Engineer: The target is PrpC, a protein serine/threonine phosphatase from Hyalangium. Its site is a mostly helical surface with an adjoining loop, mixing hydrophobic and charged side chains.

Target sequence: MGQQRDDNERTELAVNPLYMMEGMDALKASSLFGQLSGTEIKKLFQTAERRPFQDGEQLLGEGDLLDAFWVVVTGRVEITKGGSSSEQGPSTFFGDRALVATAPARMTCRAVSDGEALRFTRAHLVKLSREQPNLGVKMLWALLENAYRSQDADAED

The starting design, an 84-residue minibinder: MSRRRRRRRFRQSKDNLMFAAALWKAADEAIEKNPDLSADEIFEIVMEKMRKALEGDEEHLELLEDIRDFFRNFIKVMVEEYRR

Structure prediction before any mutation:
Amino acid sequence: MGQQRDDNERTELAVNPLYMMEGMDALKASSLFGQLSGTEIKKLFQTAERRPFQDGEQLLGEGDLLDAFWVVVTGRVEITKGGSSSEQGPSTFFGDRALVATAPARMTCRAVSDGEALRFTRAHLVKLSREQPNLGVKMLWALLENAYRSQDADAED
Amino acid sequence: MSRRRRRRRFRQSKDNLMFAAALWKAADEAIEKNPDLSADEIFEIVMEKMRKALEGDEEHLELLEDIRDFFRNFIKVMVEEYRR
């Protein structure tokens, strides 16, 4: 039985349409990117590295060198900082200080379900900013603002 | 200045986005014009250019110094990506 052209379009859309919508919703719901347009959110989603995770997997450990920040799209994670833990779901982000400082992580993020995150390195964001400077400036500023906000909530990050 | 007041200065506003855009443009131009300079040298050129451009704008001069370490790291990555 031959496959139709829809199979090729489905393959190019191998990203589950629900996952793309969930990823864009997670980015939009994040306090980090709430002022981006739908088009900008879509571009941001397309820029990210998709990073699936499994229950029990450690995504970031205290003391790790921060080289990327992450946004949870599906599943749940536990963030442990200063002896306190909290379970977080989609739209949660962590490691955002990777673009502000080169300090070690002061928290641990461990998956408590299967799921998927979006991962952004400094190189990803520089490349995006080169291609779309207005989006890059907004992202740069959002990360700076958030880094100083979280610094006020914690002694250091 | 308290961290609370500094956080409020970092709020996303039209003036702050214009500052960020100017900073990015200065970095982009400096890297393009100076293919043989190190990231640290590019960083110093951009900082000096921005300090001069911001004369009389004490709020953004303070902001520039507050983000200095972040910006140095960002310039390093920019140089690496531009020269790949």

Analyst: All structures and outcomes here are computed, with no experimental measurements behind them. At the start, the binder's opening loop and helix 1 gather around target Trp141, while helix 3 lies along target Val126, Leu140 and Leu144.

Engineer: How does a candidate with Arg11→Ala/Gln12→Gly fare?

Analyst: It ranks worse than the start. Binder Arg11 only grazes the target, but Gln12 rests against target Trp141. Gly12 gives up that contact, and binder Phe10 loses its backbone hydrogen bond to the same tryptophan. A more flexible loop may hold that arrangement less well.

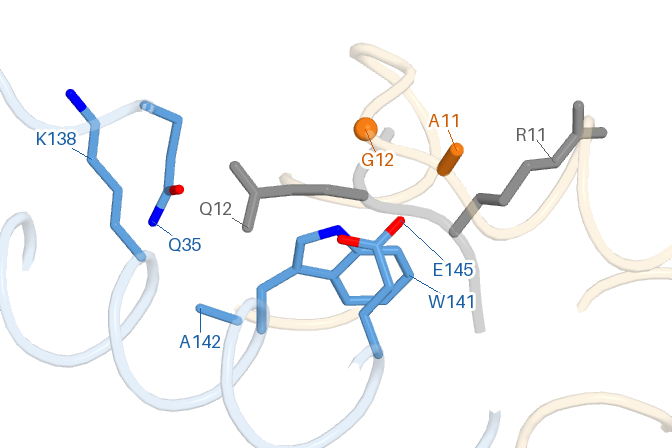
Arg11→Ala/Gln12→Gly near target Trp141 and Glu145, with old side chains in gray, new ones in orange and target residues in blue. These views use one predicted model apiece and draw its polar contacts as dashes; the description keeps to bonds found in a majority of the models.

Engineer: What about Phe19→Asn/Glu32→Asp/Phe74→Leu?

Analyst: That comes out far behind in the prediction. Originally, binder Phe19 meets target Trp141, Glu32 forms a salt bridge with target Arg130, and Phe74 covers target Val126 and Leu140. The candidate cannot be placed reliably. Removing two rings and shortening the acid could weaken all three contacts.

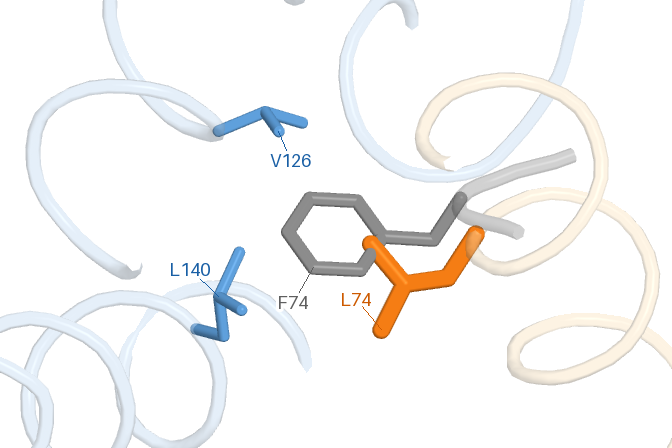
Phe74→Leu beside target Val126 and Leu140.

Engineer: And Phe70→Tyr/Glu81→Asp?

Analyst: It ranks far worse. In the starting binder, Phe70 sits among target Val100, Leu140 and Leu144, and Glu81 lies against target Ala123 and Val126. The shorter aspartate might not reach as well, but without a dependable binding geometry, neither replacement can be singled out.

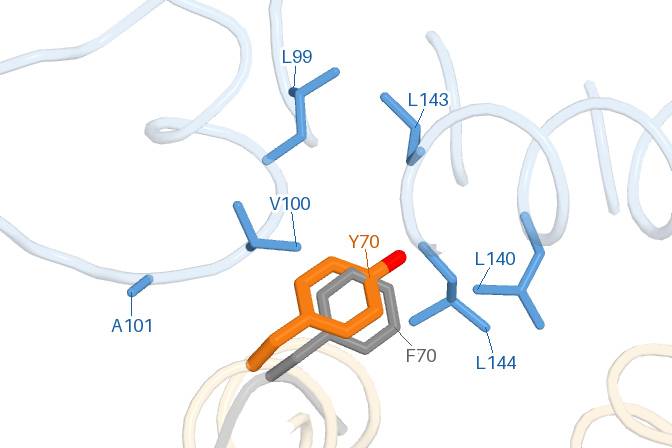
Phe70→Tyr among target Val100, Leu140 and Leu144.

Engineer: What happens with Arg3→Glu/Ala20→Ser?

Analyst: It is predicted to bind more weakly, so the start remains the best design so far. Binder Arg3 brushes target Asp152, whereas Glu3, sharing that residue's charge, makes no lasting contact. Binder Ser20 touches target Trp141 as alanine does, though its hydroxyl may suit the nonpolar surroundings less.

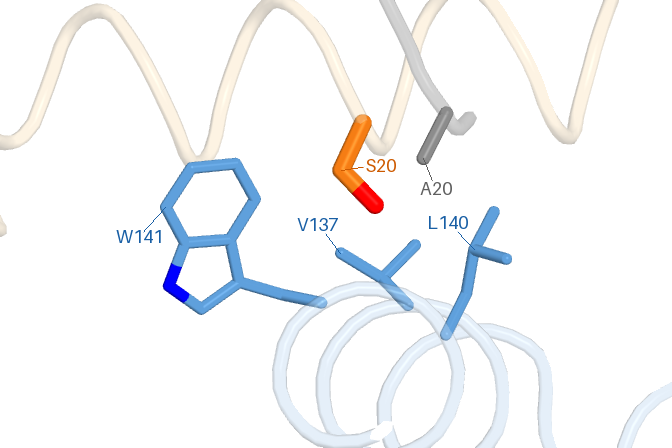
Ala20→Ser near target Val137, Leu140 and Trp141.

Engineer: How about Ile67→Leu/Phe70→Tyr?

Analyst: This ranks better, and both replacements carry forward. Binder residue 67 shifts from target Leu144 to Tyr148. Binder Tyr70 keeps target Val100 and Leu144, trades Leu140 for Ala147, Tyr148 and Gln151, and hydrogen bonds to Gln151 and the Ala147 backbone. Binder Phe71 now reaches target Leu144, and binder Asn73 hydrogen bonds to the target's Val100 backbone.

Tyrosine plausibly suits a hydrophobic patch with polar partners at its edge. Since it also appears in the much poorer candidate with Asp81, its value seems to depend on the accompanying residues.

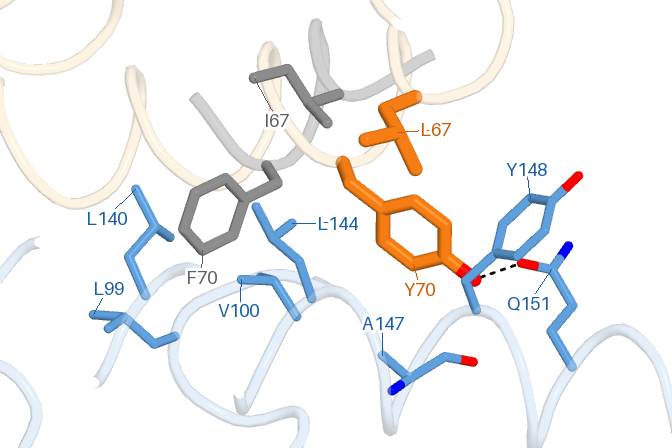
Ile67→Leu/Phe70→Tyr beside target Leu144, Ala147, Tyr148 and Gln151.

Engineer: From that design, what does Phe19→Tyr/Arg84→Tyr do?

Analyst: Predicted binding is much weaker. Binder residue 19 still meets target Trp141, and residue 84 loses only a faint touch on target Ala123. Elsewhere, binder Leu17 leaves target Lys138, while binder Phe10 gains target Leu144. These small shifts do not explain so large a drop.

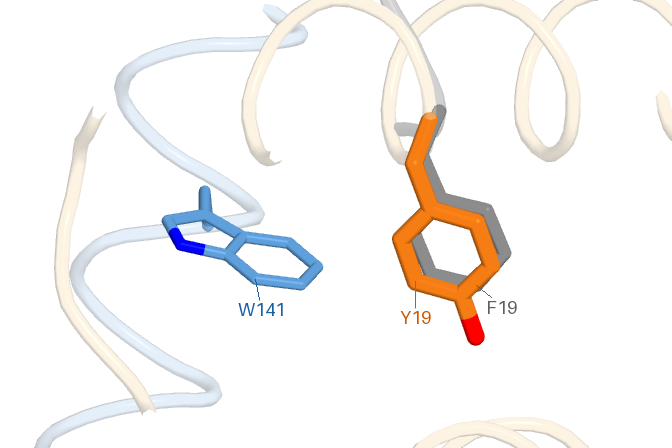
Phe19→Tyr next to target Trp141.

Engineer: And Leu67→Ile/Asn73→Tyr?

Analyst: It falls far behind in the prediction. Binder Ile67 touches target Leu144 and Tyr148. Binder Tyr73 adds target Thr102 and a hydrogen bond to Arg122, but gives up asparagine's bond to the Val100 backbone. Binder Tyr70 also loses its bond to target Ala147, and binder Phe71 and Val77 leave target Leu144 and Leu99, respectively. The new contacts may come at the cost of how helix 3 sits.

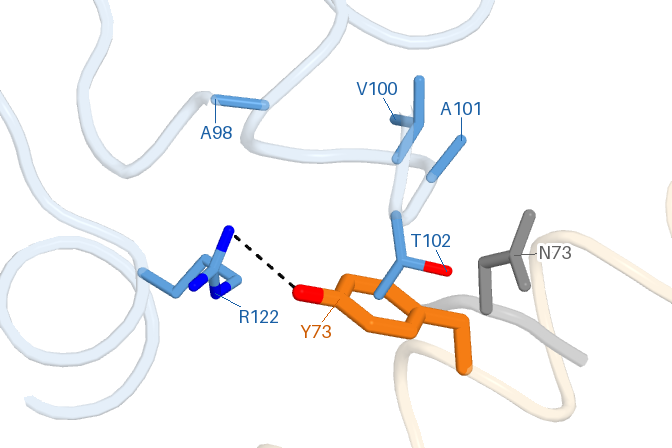
Asn73→Tyr near target Val100, Thr102 and Arg122.

Engineer: What of Leu63→Lys/Leu67→Tyr?

Analyst: That ranks far worse, with no trustworthy model of the complex. Binder Leu63 and Leu67 lie against target Trp141 and Tyr148, respectively. A charge at one position and a bulky ring at the other could disturb this hydrophobic fit.

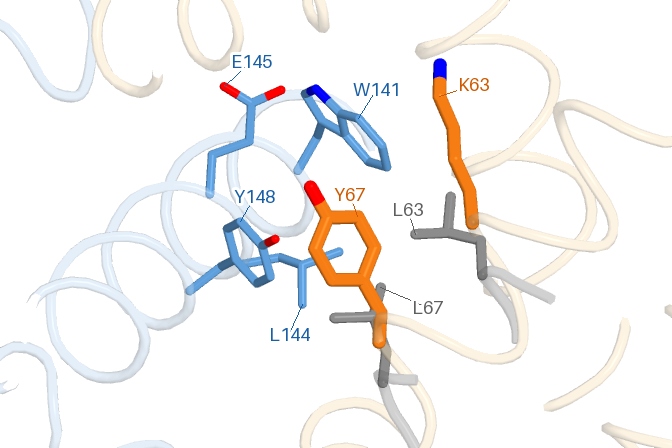
Leu63→Lys/Leu67→Tyr near target Trp141, Leu144 and Tyr148.

Engineer: How does Ala20→Val/Trp24→Ser compare?

Analyst: It is predicted to bind much more weakly. Binder Val20 adds target Val137 and Leu140, but Ser24 loses tryptophan's contacts with target Ser129 and Arg130. The salt bridge from binder Glu32 disappears, as does binder Phe19's contact with target Trp141. Losing the large ring probably outweighs anything valine adds.

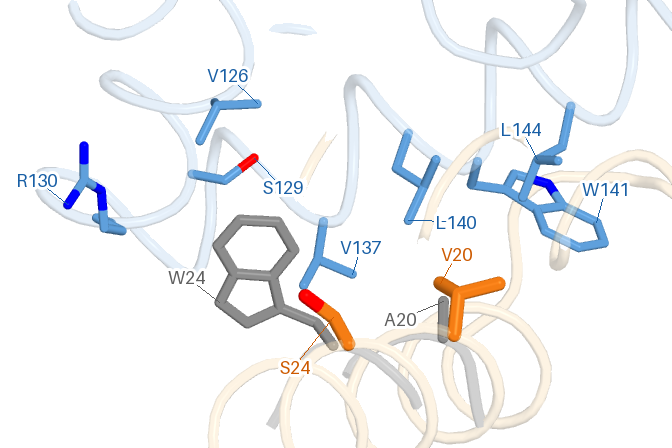
Ala20→Val/Trp24→Ser with target Ser129, Arg130, Val137 and Trp141.

Engineer: And Phe10→Met/Trp24→Val/Glu32→Tyr?

Analyst: This candidate ranks far worse. Binder Met10 preserves phenylalanine's contacts, but Val24 only skims target Val137 and Leu140, and Tyr32 finds no stable partner. Binder Val77 also leaves target Leu99. Again target Arg130 loses both an aromatic neighbor and an opposite charge, suggesting that this pairing matters.

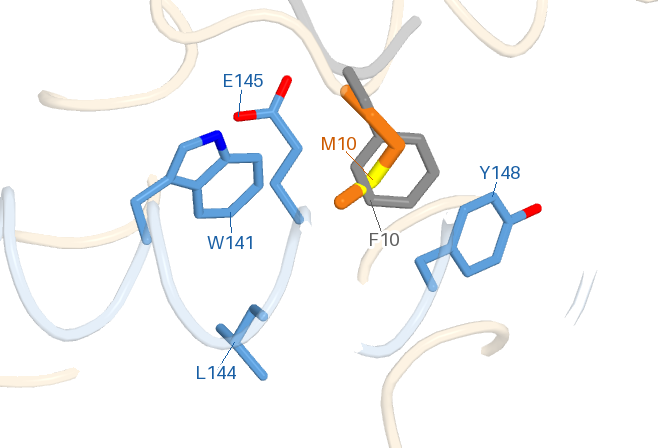
Phe10→Met beside target Trp141, Glu145 and Tyr148.

Engineer: What does Ala21→Thr/Tyr70→Ala/Glu81→Val give?

Analyst: Much weaker predicted binding. Binder Ala70 retains only target Val100, losing both hydrogen bonds and the ring's other contacts. Binder Thr21 loosens from target Val137, and Val81 loses target Arg122. New contacts from binder Asp66 to target Tyr148 and binder Leu67 to target Trp141 do not compensate. The missing ring is a likely cause, though it is not isolated.

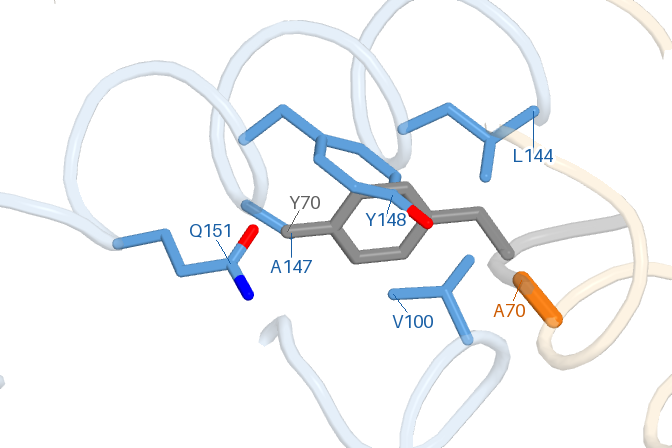
Tyr70→Ala among target Val100, Leu144, Ala147 and Gln151.

Engineer: What about Phe10→Arg/Tyr70→Val?

Analyst: The prediction puts it far behind and leaves its placement uncertain. Binder Phe10 otherwise lies across target Trp141, Glu145 and Tyr148, where arginine would offer less hydrophobic surface. At binder position 70, valine has neither tyrosine's reach nor its hydroxyl. Either change could contribute.

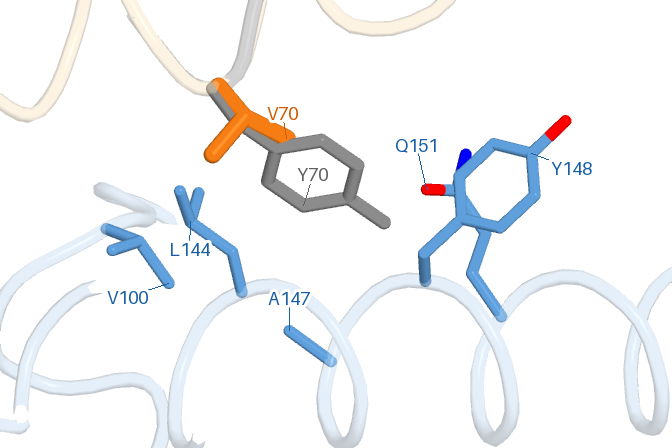
Tyr70→Val, laid onto the earlier design's pose, near target Val100, Leu144 and Tyr148.

Engineer: And Ala20→Leu/Val77→Ile?

Analyst: It is predicted to bind more tightly and becomes the best design so far. Where binder Ala20 meets only target Trp141, leucine also reaches Val137, Leu140 and Leu144, although binder Phe19 eases away from Trp141. Binder Ile77 keeps valine's partners, target Leu99 and Arg122. Leucine plausibly fills hydrophobic space that alanine leaves open, but isoleucine's extra carbon may also help.

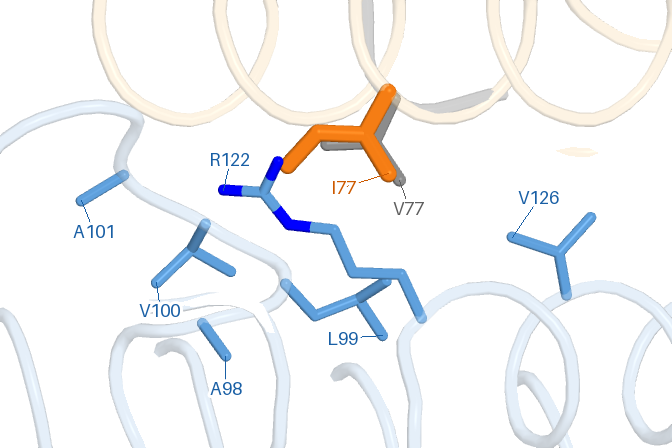
Val77→Ile beside target Leu99 and Arg122.

Engineer: With those two retained, how does Ile77→Phe/Glu81→Lys fare?

Analyst: It ranks far worse, and no convincing bound arrangement emerges. Binder Ile77 and Glu81 both contact target Arg122. Phenylalanine may crowd the space beside target Leu99, while lysine would put a positive charge near the arginine.

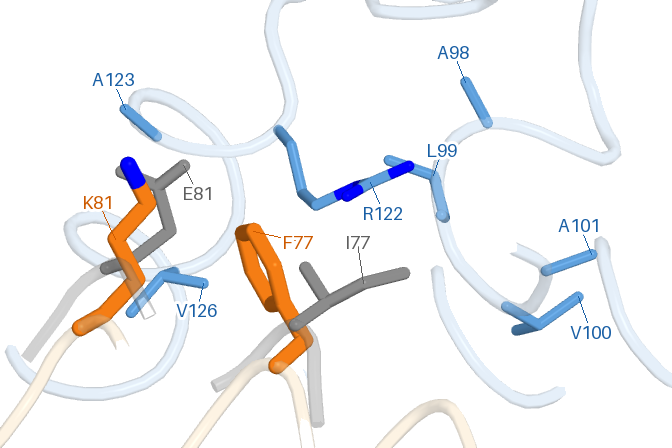
Ile77→Phe/Glu81→Lys near target Leu99, Arg122, Ala123 and Val126.

Engineer: What happens with Tyr70→Arg/Phe74→Tyr?

Analyst: Binding is expected to be much weaker, and the new contacts cannot be read reliably. Arginine at binder position 70 would bring charge to target Val100 and Leu144, while residue 74 would add a hydroxyl near target Leu140. Either polar group could be costly to bury, and this pair cannot separate them.

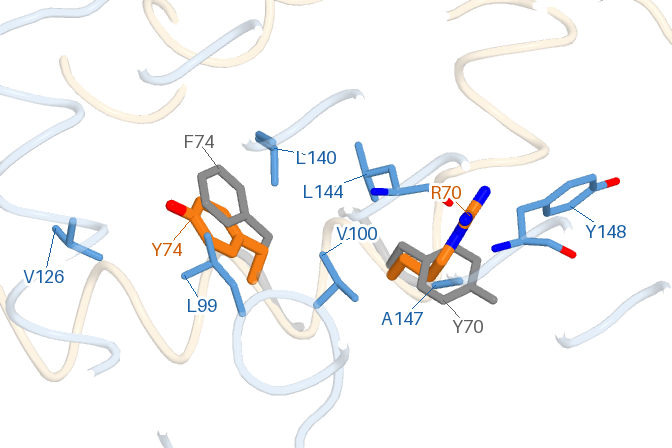
Tyr70→Arg/Phe74→Tyr, laid onto the earlier design's pose, near target Val100, Leu140 and Leu144.

Engineer: And Phe19→Tyr/Tyr70→Val?

Analyst: It comes out far behind in the prediction, without a well-defined complex. Binder Phe19 by now only grazes target Trp141, whereas binder Tyr70 supplies broad packing and hydrogen bonds. That points toward Val70, although Tyr19 also appears in an earlier, much poorer candidate.

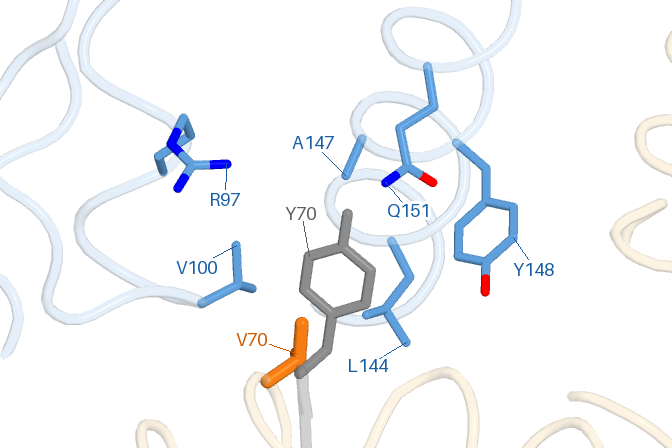
Tyr70→Val with target Val100, Leu144, Ala147 and Tyr148.

Engineer: How about Arg4→Lys/Arg11→Pro/Phe74→Tyr?

Analyst: This ranks better, and all three replacements stay. Binder Tyr74 keeps target Leu140 and adds Leu99. Binder residue 4 remains without a regular partner, residue 11 still just brushes target Trp141, and binder Arg6 loses a salt bridge to target Asp152. The gain could reflect added packing or proline stiffening the loop. Tyr74 is tolerated here, which makes Arg70 the likelier problem in their earlier pairing.

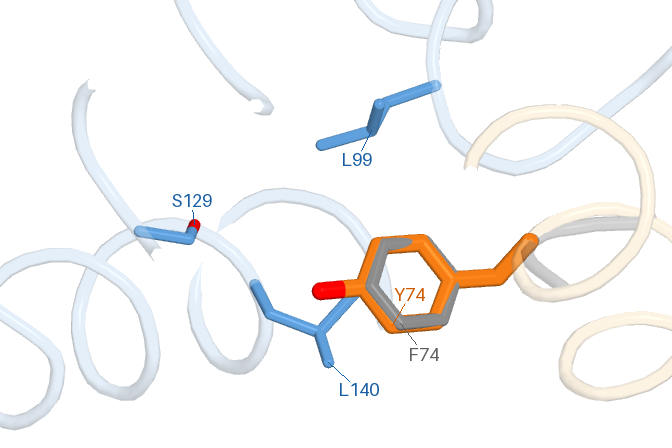
Phe74→Tyr beside target Leu99, Ser129 and Leu140.

Engineer: Which design is best overall?

Analyst: That last candidate, which ranks far better than the start and has a confidently predicted interface. It carries Arg4→Lys/Arg11→Pro/Ala20→Leu/Ile67→Leu/Phe70→Tyr/Phe74→Tyr/Val77→Ile.

Its sequence: MSRKRRRRRFPQSKDNLMFLAALWKAADEAIEKNPDLSADEIFEIVMEKMRKALEGDEEHLELLEDLRDYFRNYIKIMVEEYRR

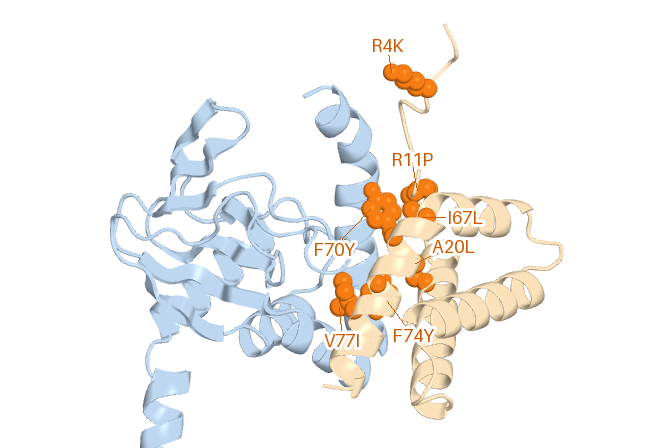
The final complex, with the target in pale blue, the binder in pale orange and side chains that differ from the start as orange spheres.

Engineer: So what does this target want from a binder?

Analyst: The predictions favor hydrophobic coverage of target Val137, Leu140, Trp141 and Leu144, with polar contacts around the edge. In binder helix 1, that means leucines at 17 and 20, plus the large ring of Trp24 and the acid of Glu32 against target Arg130. In the binder's loop, Phe10 and Gln12 hold target Trp141.

Along binder helix 3, they favor Leu67 against target Tyr148, with Tyr70 and Asn73 hydrogen bonding to the target backbone at Ala147 and Val100. Aromatic Tyr74 and branched Ile77 cover target Leu99, and Glu81 sits by target Arg122.

They disfavor candidates that make binder residue 70 small or charged, shrink Trp24, replace Phe19 or Glu81, or put rings at 67, 73 or 77. Every replacement comes with at least one other, so these preferences are inferred from combinations.